The target is the flagellar secretion chaperone FliS from Spirochaetota.

Target sequence: MSDAYTQYKETQILTASPAKLLLMLYDGAINAMESALAIMSDKTKYDKVNTHLIKAQDIIGELMSSINFDIKGELPQSLQSLYAYMLKKLMEGNFRKQKEPIQEVLKFMKDLRETWGIAAQQTGNLAPNTNNSQQVSSLNISG

Starting nanobody, numbered sequentially along the chain: DVQLQASGGGSVQAGGSLRLSCVASQNIDDFYFVGWYRQVPGSQRERVALIFEDVTVYAGSVEGRFTISRDNAKNSIYLQMNNLKPEDSAVYYCRASRGGHYWGQGTQVTVSS

Here is the predicted structure of the unmutated complex.
């Protein structure tokens, strides 16, 4: 088996669709916020709380920078405003070491994650060769 | 703070290849985002390729032609660009994220028909 064939297989295994990336970003942010909340009452772990919350903020920043404004209607602007709100609340919660702002963002992220997951499943169940641009466009992810 | 230095841009004819390099001033082993973006003046910066954890994603317009990679031992991020088209002409920026988003200064790629 040639090196080229092996490299193609490895690339295919590691390469995710834009829709899959969107769900992975949501899951990454959710997991980071949950990890922060789990240890947030322990002052000796505030460095780790900060690390987790900054990861969540970076992921939400990536989601915000990836919004596809070519989609017609109010969805792109509404989504941008929501992500900006989430970033503000996470910074507030991290600065004050308060759980409530983080729990609010976590609820929004879980609700949106569920919505995107349903949409992704309806496009033919995310087959590895999905070039279903219609569903990718409806997930509002650029690229 | 992390500084990113991008290089490898230039002029090439359609169908040609270029390899972009981005060297970080610090160890990048634990960065959870590394990627390449591009921008044509007057347009939004577009994500071209991204590594997030163990997964790689490409813009549809470059899939199969471009390959992103990282070499943690050299603190470097690469973009191999094959079969270049005039619409690939842009300033290309590398990006890395850990506790903040860091951007390279950009390197110009110009593809002539």
């Amino acid at each position: 088996m040639s090196d080229a064939y092996t490299q193609y297989k490895e690339t295919q295994i590691l390469t995710a669709s834009p829709a899959k990336l969107l769900l992975m970003l949501y899951d990454g942010a959710i997991n980071a916020m949950e990890s922060a909340l789990a240890i947030m009452s322990d002052k000796t772990k505030y460095d780790k709380v900060n690390t987790h919350l900054i990861k969540a903020q970076d992921i939400i920043g990536e989601l915000m920078s990836s919004i596809n404004f070519d989609i017609k209607g109010e969805l792109p602007q509404s989504l941008q405003s929501l992500y900006a709100y989430m970033l503000k609340k996470l910074m507030e919660g991290n600065f004050r070491k308060q759980k409530e702002p983080i729990q609010e963002v976590l609820k929004f992220m879980k609700d949106l994650r569920e919505t995107w997951g349903i949409a992704a499943q309806q496009t033919g169940n995310l087959a590895p060769n999905t070039n279903n641009s219609q569903q990718v466009s409806s997930l509002n992810i650029s690229g | 703070d992390v500084q990113l230095q991008a290089s490898g841009g230039g002029s090439v004819q359609a169908g040609g290849s270029l390899r972009l390099s981005c060297v970080a001033s610090q160890n990048i082993d634990d960065f959870y985002f590394v990627g390449w973006y591009r921008q044509v003046p007057g347009s939004q910066r577009e994500r071209v390729a991204l590594i997030f954890e163990d997964v790689t994603v490409y813009a549809g317009s470059v899939e199969g032609r471009f390959t992103i990679s990282r070499d943690n031992a050299k603190n470097s991020i690469y973009l191999q660009m094959n079969n270049l088209k005039p619409e690939d002409s842009a300033v290309y920026y590398c990006r890395a994220s850990r506790g903040g988003h860091y951007w390279g200064q950009g390197t110009q790629v110009t593809v002539s028909s």

All structures and outcomes here are computed predictions, and none has been tested by experiment.

## Design 1: position 33

The binder's phenylalanine 33, in CDR1, changes to tryptophan. In the starting design, our first reference, it rests against the target's helical residues Leu25, Asp58, Ile59 and Glu62. The change is predicted to make a poorer binder. The variant cannot be placed reliably on FliS, perhaps because the larger ring does not fit.

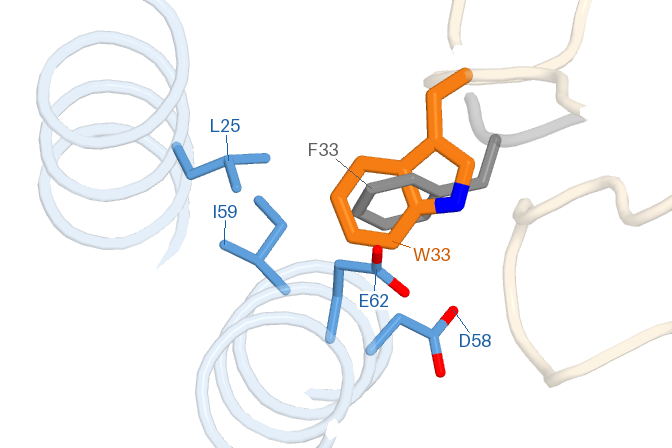
Phenylalanine 33 to tryptophan beside Leu25, Asp58, Ile59 and Glu62, with the old side chain gray, the new one orange and target residues blue. Throughout, dashed lines are the polar contacts of just the one model drawn; the text counts only contacts that most of the models share.

## Design 2: position 53

Glutamate 53 in CDR2, which forms a salt bridge with the target's Lys55, changes to lysine. The modelled complex appears less stable than the reference. No dependable binding arrangement emerges, plausibly because like charges now face each other.

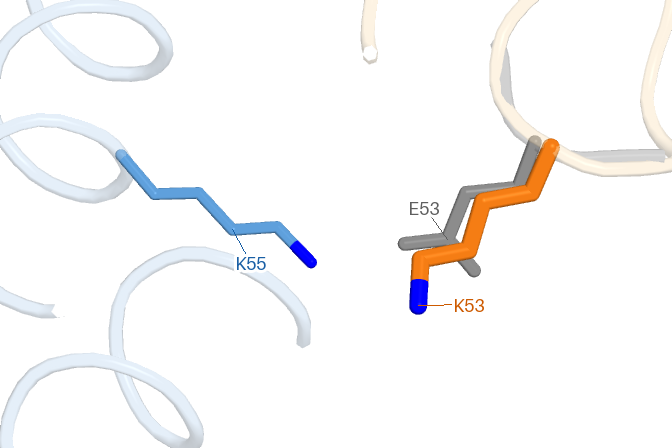
Glutamate 53 to lysine, overlaid on the earlier design's pose near the target's Lys55.

## Design 3: positions 56 and 57

In CDR2, threonine 56 changes to alanine and valine 57 to serine. The threonine's backbone hydrogen-bonds to that of the target's Leu14 and Ala16, while the valine touches target Ala16 and Leu21. In silico, the pair looks like a major upgrade and becomes the reference.

Ala56 keeps the backbone bonds. Ser57 still meets Leu21 and hydrogen-bonds to the backbone of target Ala16 and Ser17. A small polar group may suit this exposed backbone, but neither change can be credited alone.

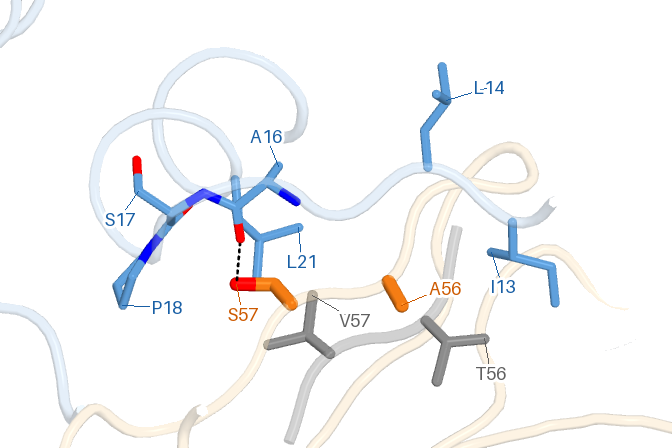
Valine 57 to serine and threonine 56 to alanine near target Leu14, Ala16, Ser17 and Leu21.

## Design 4: position 97

Serine 97 in CDR3, which has no lasting contact with FliS, changes to threonine. The prediction is better than for the reference, so this design takes its place.

Thr97 lies against the target's Asp58, suggesting that its extra methyl group fills a gap. Elsewhere, the binder's Arg19 and Ile51 gain contacts with target Glu10 and Ile13, so the benefit may not be purely local.

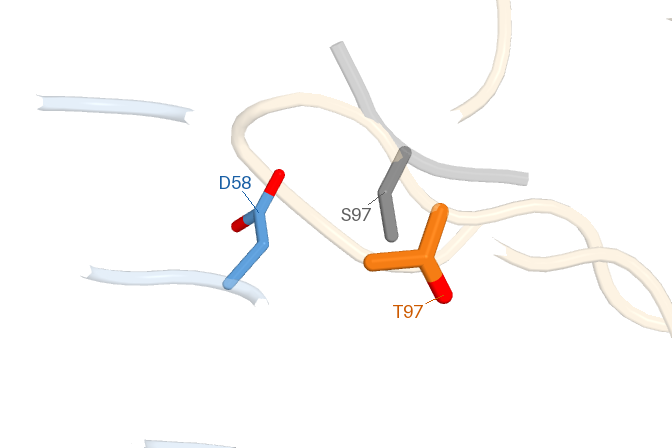
Serine 97 to threonine beside the target's Asp58.

## Design 5: positions 33 and 57

Phenylalanine 33 changes to leucine and serine 57 to isoleucine. The ring spans target Leu25, Asp58, Ile59 and Glu62, while the serine now only grazes target Ala16 and Leu21. According to the model, the pair likely diminishes binding greatly.

The binder shifts, with Leu33 reaching only Glu62 and Ile57 touching Leu21. Losing the ring's hydrophobic coverage is a plausible cause, though the changes are not separated.

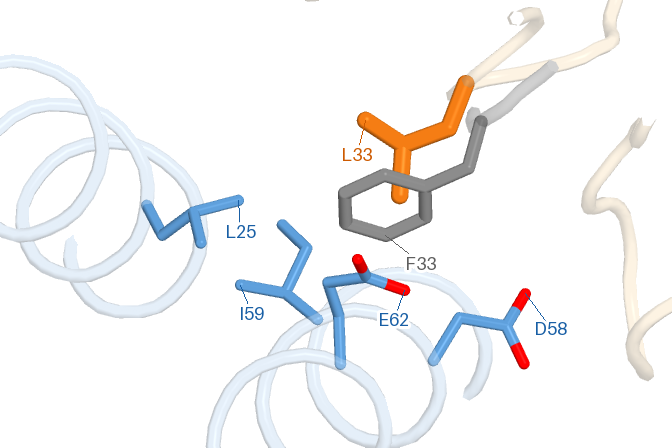
Phenylalanine 33 to leucine among target Leu25, Asp58, Ile59 and Glu62.

## Design 6: position 95

Arginine 95 in CDR3, a salt-bridge partner of the target's Glu62, changes to glutamine. Relative to the reference, the predicted interaction is much weaker. Gln95 makes no sustained contact with FliS. Shorter and uncharged, it probably cannot supply what this acidic site needs.

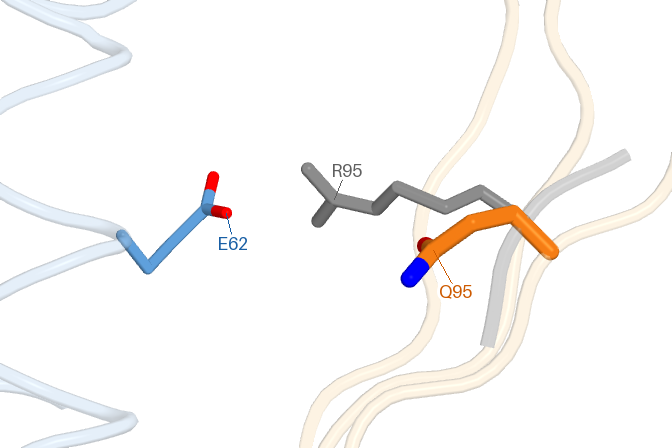
Arginine 95 to glutamine near the target's Glu62.

## Design 7: position 99

Glycine 99 in CDR3, whose backbone hydrogen-bonds to the target's Asp58, changes to proline. This is predicted to make a far poorer binder.

Pro99 only brushes target Ile54 and Asp58, and the binder's Phe33 loses touch with Asp58. Proline has no amide hydrogen to donate and restricts the backbone, either of which could hurt here.

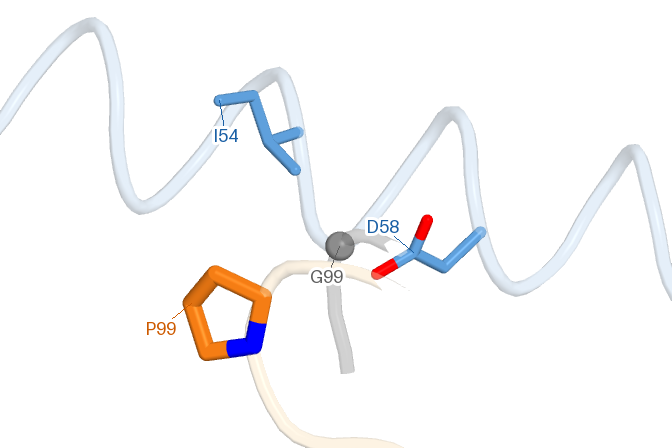
Glycine 99 to proline near target Ile54 and Asp58.

## Design 8: position 99

The same glycine, with its backbone bond to target Asp58, changes to asparagine. The computed complex appears much less stable than the reference.

Asn99 keeps that bond and touches target Ile54, but the binder's Phe33 and Phe52 lose contact with target Asp58 and Ile59, respectively. The bond alone therefore seems insufficient. Both replacements suggest that the loop needs glycine's small size or flexibility.

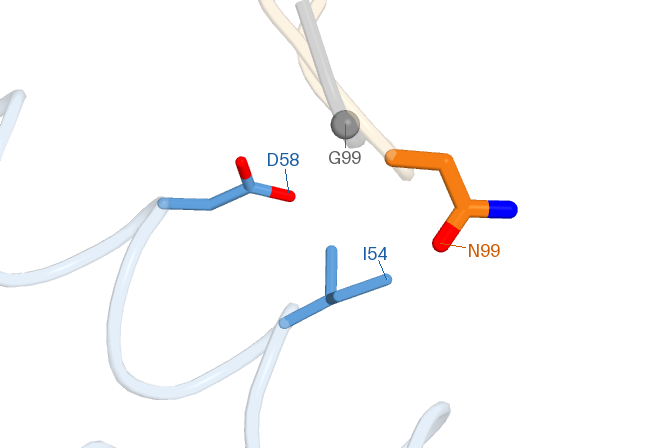
Glycine 99 to asparagine near target Ile54 and Asp58.

## Design 9: positions 50 and 95

Leucine 50 in CDR2 changes to serine and arginine 95 to glycine. Both meet the target's Glu62, the leucine by packing and the arginine through its salt bridge. In silico, this looks like a severe downgrade.

Ser50 scarcely reaches target Leu21, and Gly95 has no stable partner. Given design 6, losing the arginine could be explanation enough, leaving the serine's effect unknown.

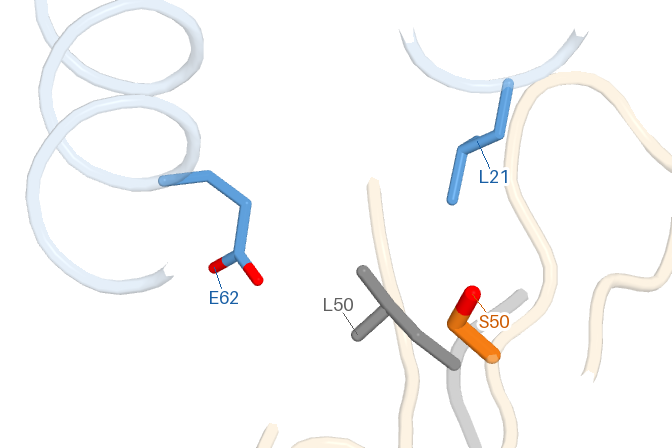
Leucine 50 to serine near target Leu21 and Glu62.

## Design 10: positions 56 and 100

Alanine 56 changes back to threonine, and glycine 100 in CDR3 to serine. The alanine pairs with the backbone of target Leu14 and Ala16, while the glycine lightly touches target Asp58. The prediction is far worse than for the reference.

The binder moves, and neither new residue holds a contact. Thr56 made the backbone bonds in the starting design, so suspicion may fall on Ser100, but neither change is isolated.

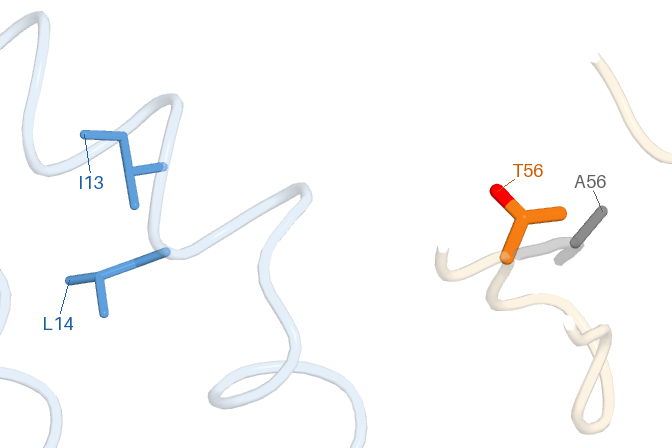
Alanine 56 to threonine near target Ile13 and Leu14.

## Design 11: position 55

Valine 55 in CDR2, which sits against the target's Ala16 and Met24, changes to tyrosine. The model indicates that this likely diminishes binding.

Tyr55 keeps those neighbors and adds target Leu14 and Lys20, while the binder's Ser69 loses a hydrogen bond to target Glu10. The contacts do not clearly explain the result, and touching more of the target is no guarantee of a better fit.

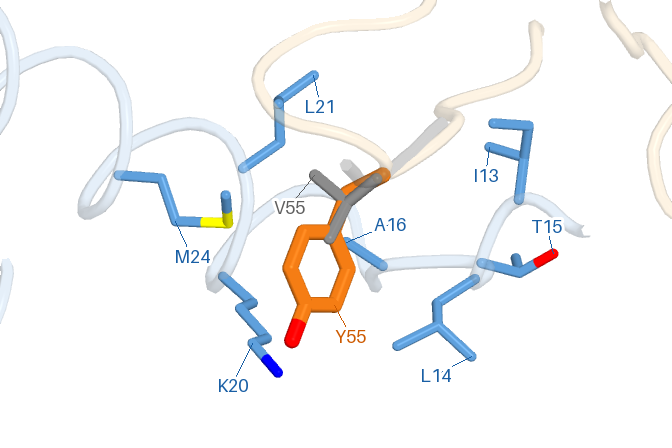
Valine 55 to tyrosine among target Leu14, Ala16, Lys20 and Met24.

## Design 12: positions 33 and 100

Phenylalanine 33 changes to glutamate and glycine 100 to tyrosine. The ring covers target Leu25, Asp58, Ile59 and Glu62, and the glycine just skims Asp58. The predicted interaction is far weaker than in the reference.

The model finds no trustworthy placement. Glutamate would put a negative charge among hydrophobic and acidic residues, and tyrosine might crowd CDR3, so either could be responsible.

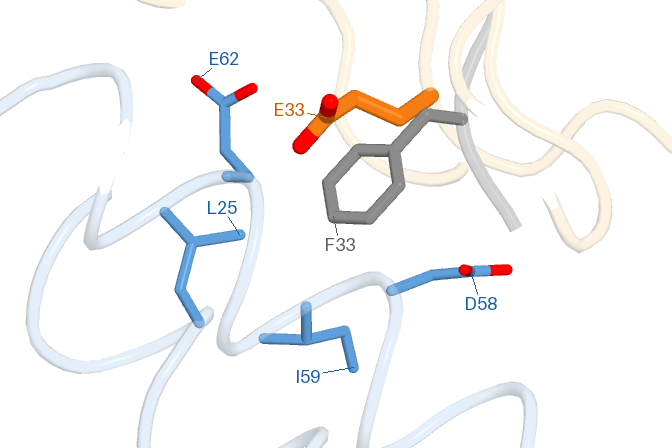
Phenylalanine 33 to glutamate among target Leu25, Asp58, Ile59 and Glu62.

## Design 13: position 32

Tyrosine 32 in CDR1, which leans against the target's Lys55 and Asp58, changes to threonine. This is predicted to make a better binder, and it becomes the reference.

Thr32 hydrogen-bonds to Asp58 and nestles against it and target Ile59. The short side chain probably fits closer to the helix, offering a hydroxyl to the acid and a methyl to the isoleucine. The binder's framework residue Arg47 also gains contact with target Ile141.

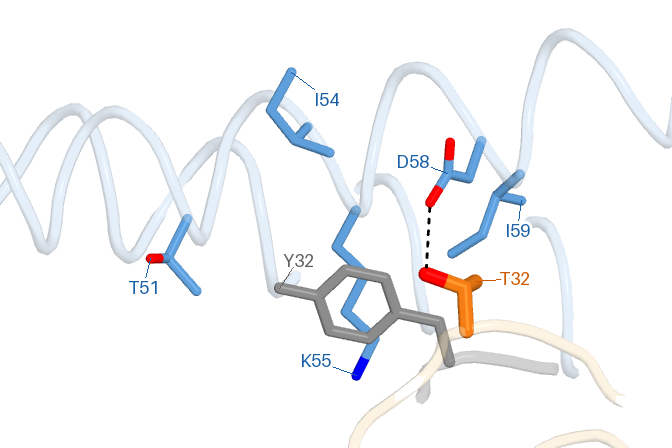
Tyrosine 32 to threonine near target Lys55, Asp58 and Ile59.

## Design 14: position 59

Alanine 59 in CDR2, in marginal contact with the target's Ser142, changes to valine. The modelled complex appears about as stable as the reference, which is kept. Val59 has no persistent contact, suggesting that this peripheral position contributes little.

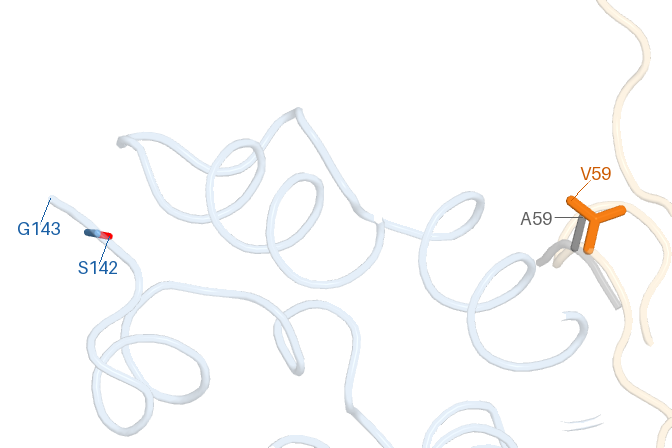
Alanine 59 to valine near target Ser142 and Gly143.

## Design 15: position 55

Valine 55, lying against target Ala16 and Met24, changes to alanine. In silico, the change makes little difference, and valine stays. Ala55 retains only the Met24 contact. Together with design 11, this suggests that the site accepts a smaller side chain more readily than a bulky one.

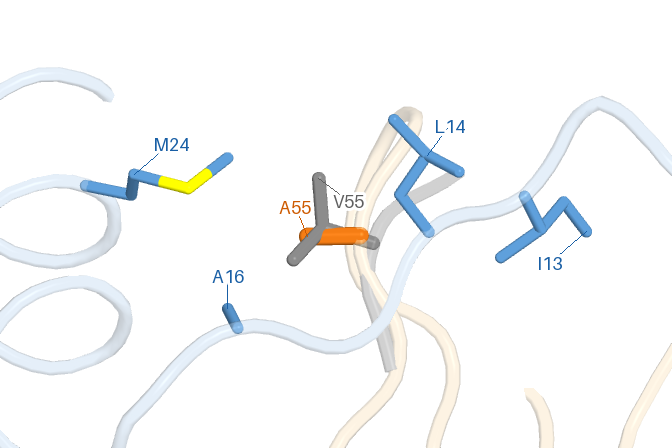
Valine 55 to alanine near target Ala16 and Met24.

## Design 16: position 52

Phenylalanine 52 in CDR2 changes to isoleucine. Its ring covers a hydrophobic patch formed by the target's Leu21, Met24, Leu25 and Ile59. The prediction is much worse than for the reference.

Ile52 reaches only Ile59. Hydrophobicity alone seems inadequate, as spanning this patch probably takes the length and breadth of the ring.

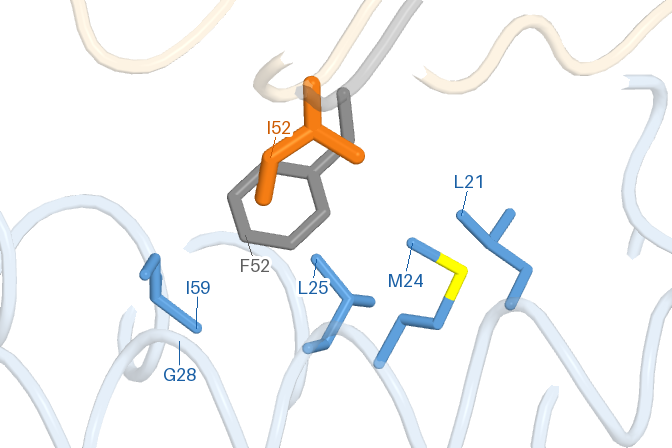
Phenylalanine 52 to isoleucine beside target Leu21, Met24, Leu25 and Ile59.

## Design 17: position 57

Serine 57, here touching the target's Leu21, changes to arginine. According to the model, this likely has little effect on binding, so serine remains.

Arg57 hydrogen-bonds to the backbone of target Ala16 and touches target Pro18 and Leu21. Meanwhile, the binder's Arg47 lets go of target Ser66 and Ile141, so gains and losses may cancel.

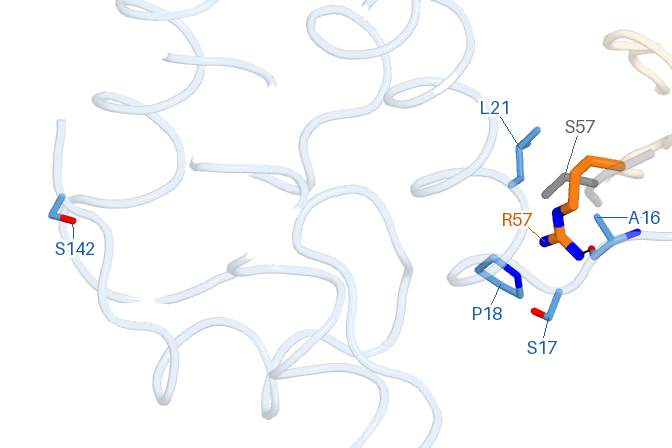
Serine 57 to arginine near target Ala16, Pro18 and Leu21.

## Design 18: positions 32 and 97

Threonine 32 changes back to tyrosine and threonine 97 to histidine. Both threonines touch the target's Asp58, and Thr32 also hydrogen-bonds to it and meets target Ile59. The predicted interaction is much weaker than in the reference.

Both new residues hydrogen-bond to Asp58, but Tyr32 trades Ile59 for target Lys55, and the binder is displaced. Design 13 already favors threonine at position 32. Histidine may add crowding, though it is not tried alone.

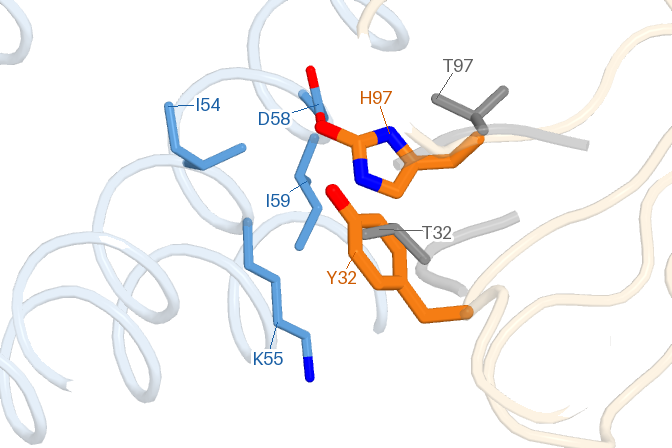
Threonine 32 to tyrosine and threonine 97 to histidine around target Ile54, Lys55, Asp58 and Ile59.

## What FliS wants from a binder

Design 13 is the best overall, with a confidently modelled interface and far better predicted binding than the start. It carries tyrosine 32 to threonine, threonine 56 to alanine, valine 57 to serine and serine 97 to threonine.

Final sequence: DVQLQASGGGSVQAGGSLRLSCVASQNIDDFTFVGWYRQVPGSQRERVALIFEDVASYAGSVEGRFTISRDNAKNSIYLQMNNLKPEDSAVYYCRATRGGHYWGQGTQVTVSS

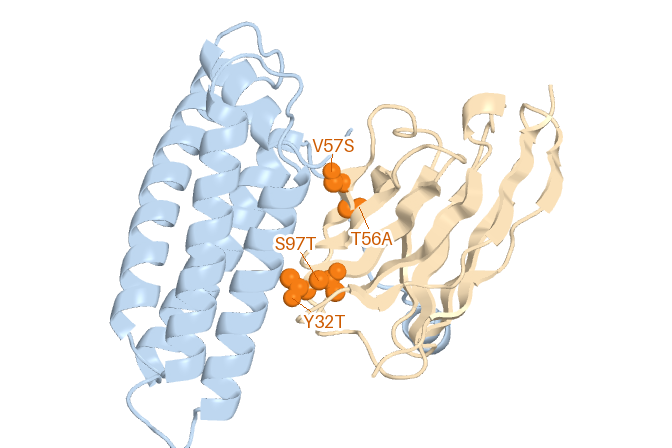
The final complex, with FliS pale blue, the binder pale orange and side chains that differ from the start as orange spheres.

The predictions favor phenylalanines at binder positions 33 and 52, covering the helical patch of target Leu21, Met24, Leu25 and Ile59. Beside them, they favor complementary charges, with the binder's Arg95 facing target Glu62 and its Glu53 facing target Lys55. The binder's framework residues Tyr37 and Arg47 also engage Glu62, though neither is varied.

Around target Asp58, the model prefers compact binder residues: threonine at 32 and 97, and glycine at 99. Glycine is also the cautious choice at 100, which changes only alongside other positions. Along the target's loop at Leu14 to Ala16, it favors backbone pairing, with the binder's Ala56 and Ser57 supported as a pair. There is some latitude in the binder, which tolerates alanine at 55, arginine at 57 and valine at 59.

The predictions argue against replacing either central phenylalanine, removing the charge at binder position 95, reversing it at 53, or adding bulk at 55 or 99.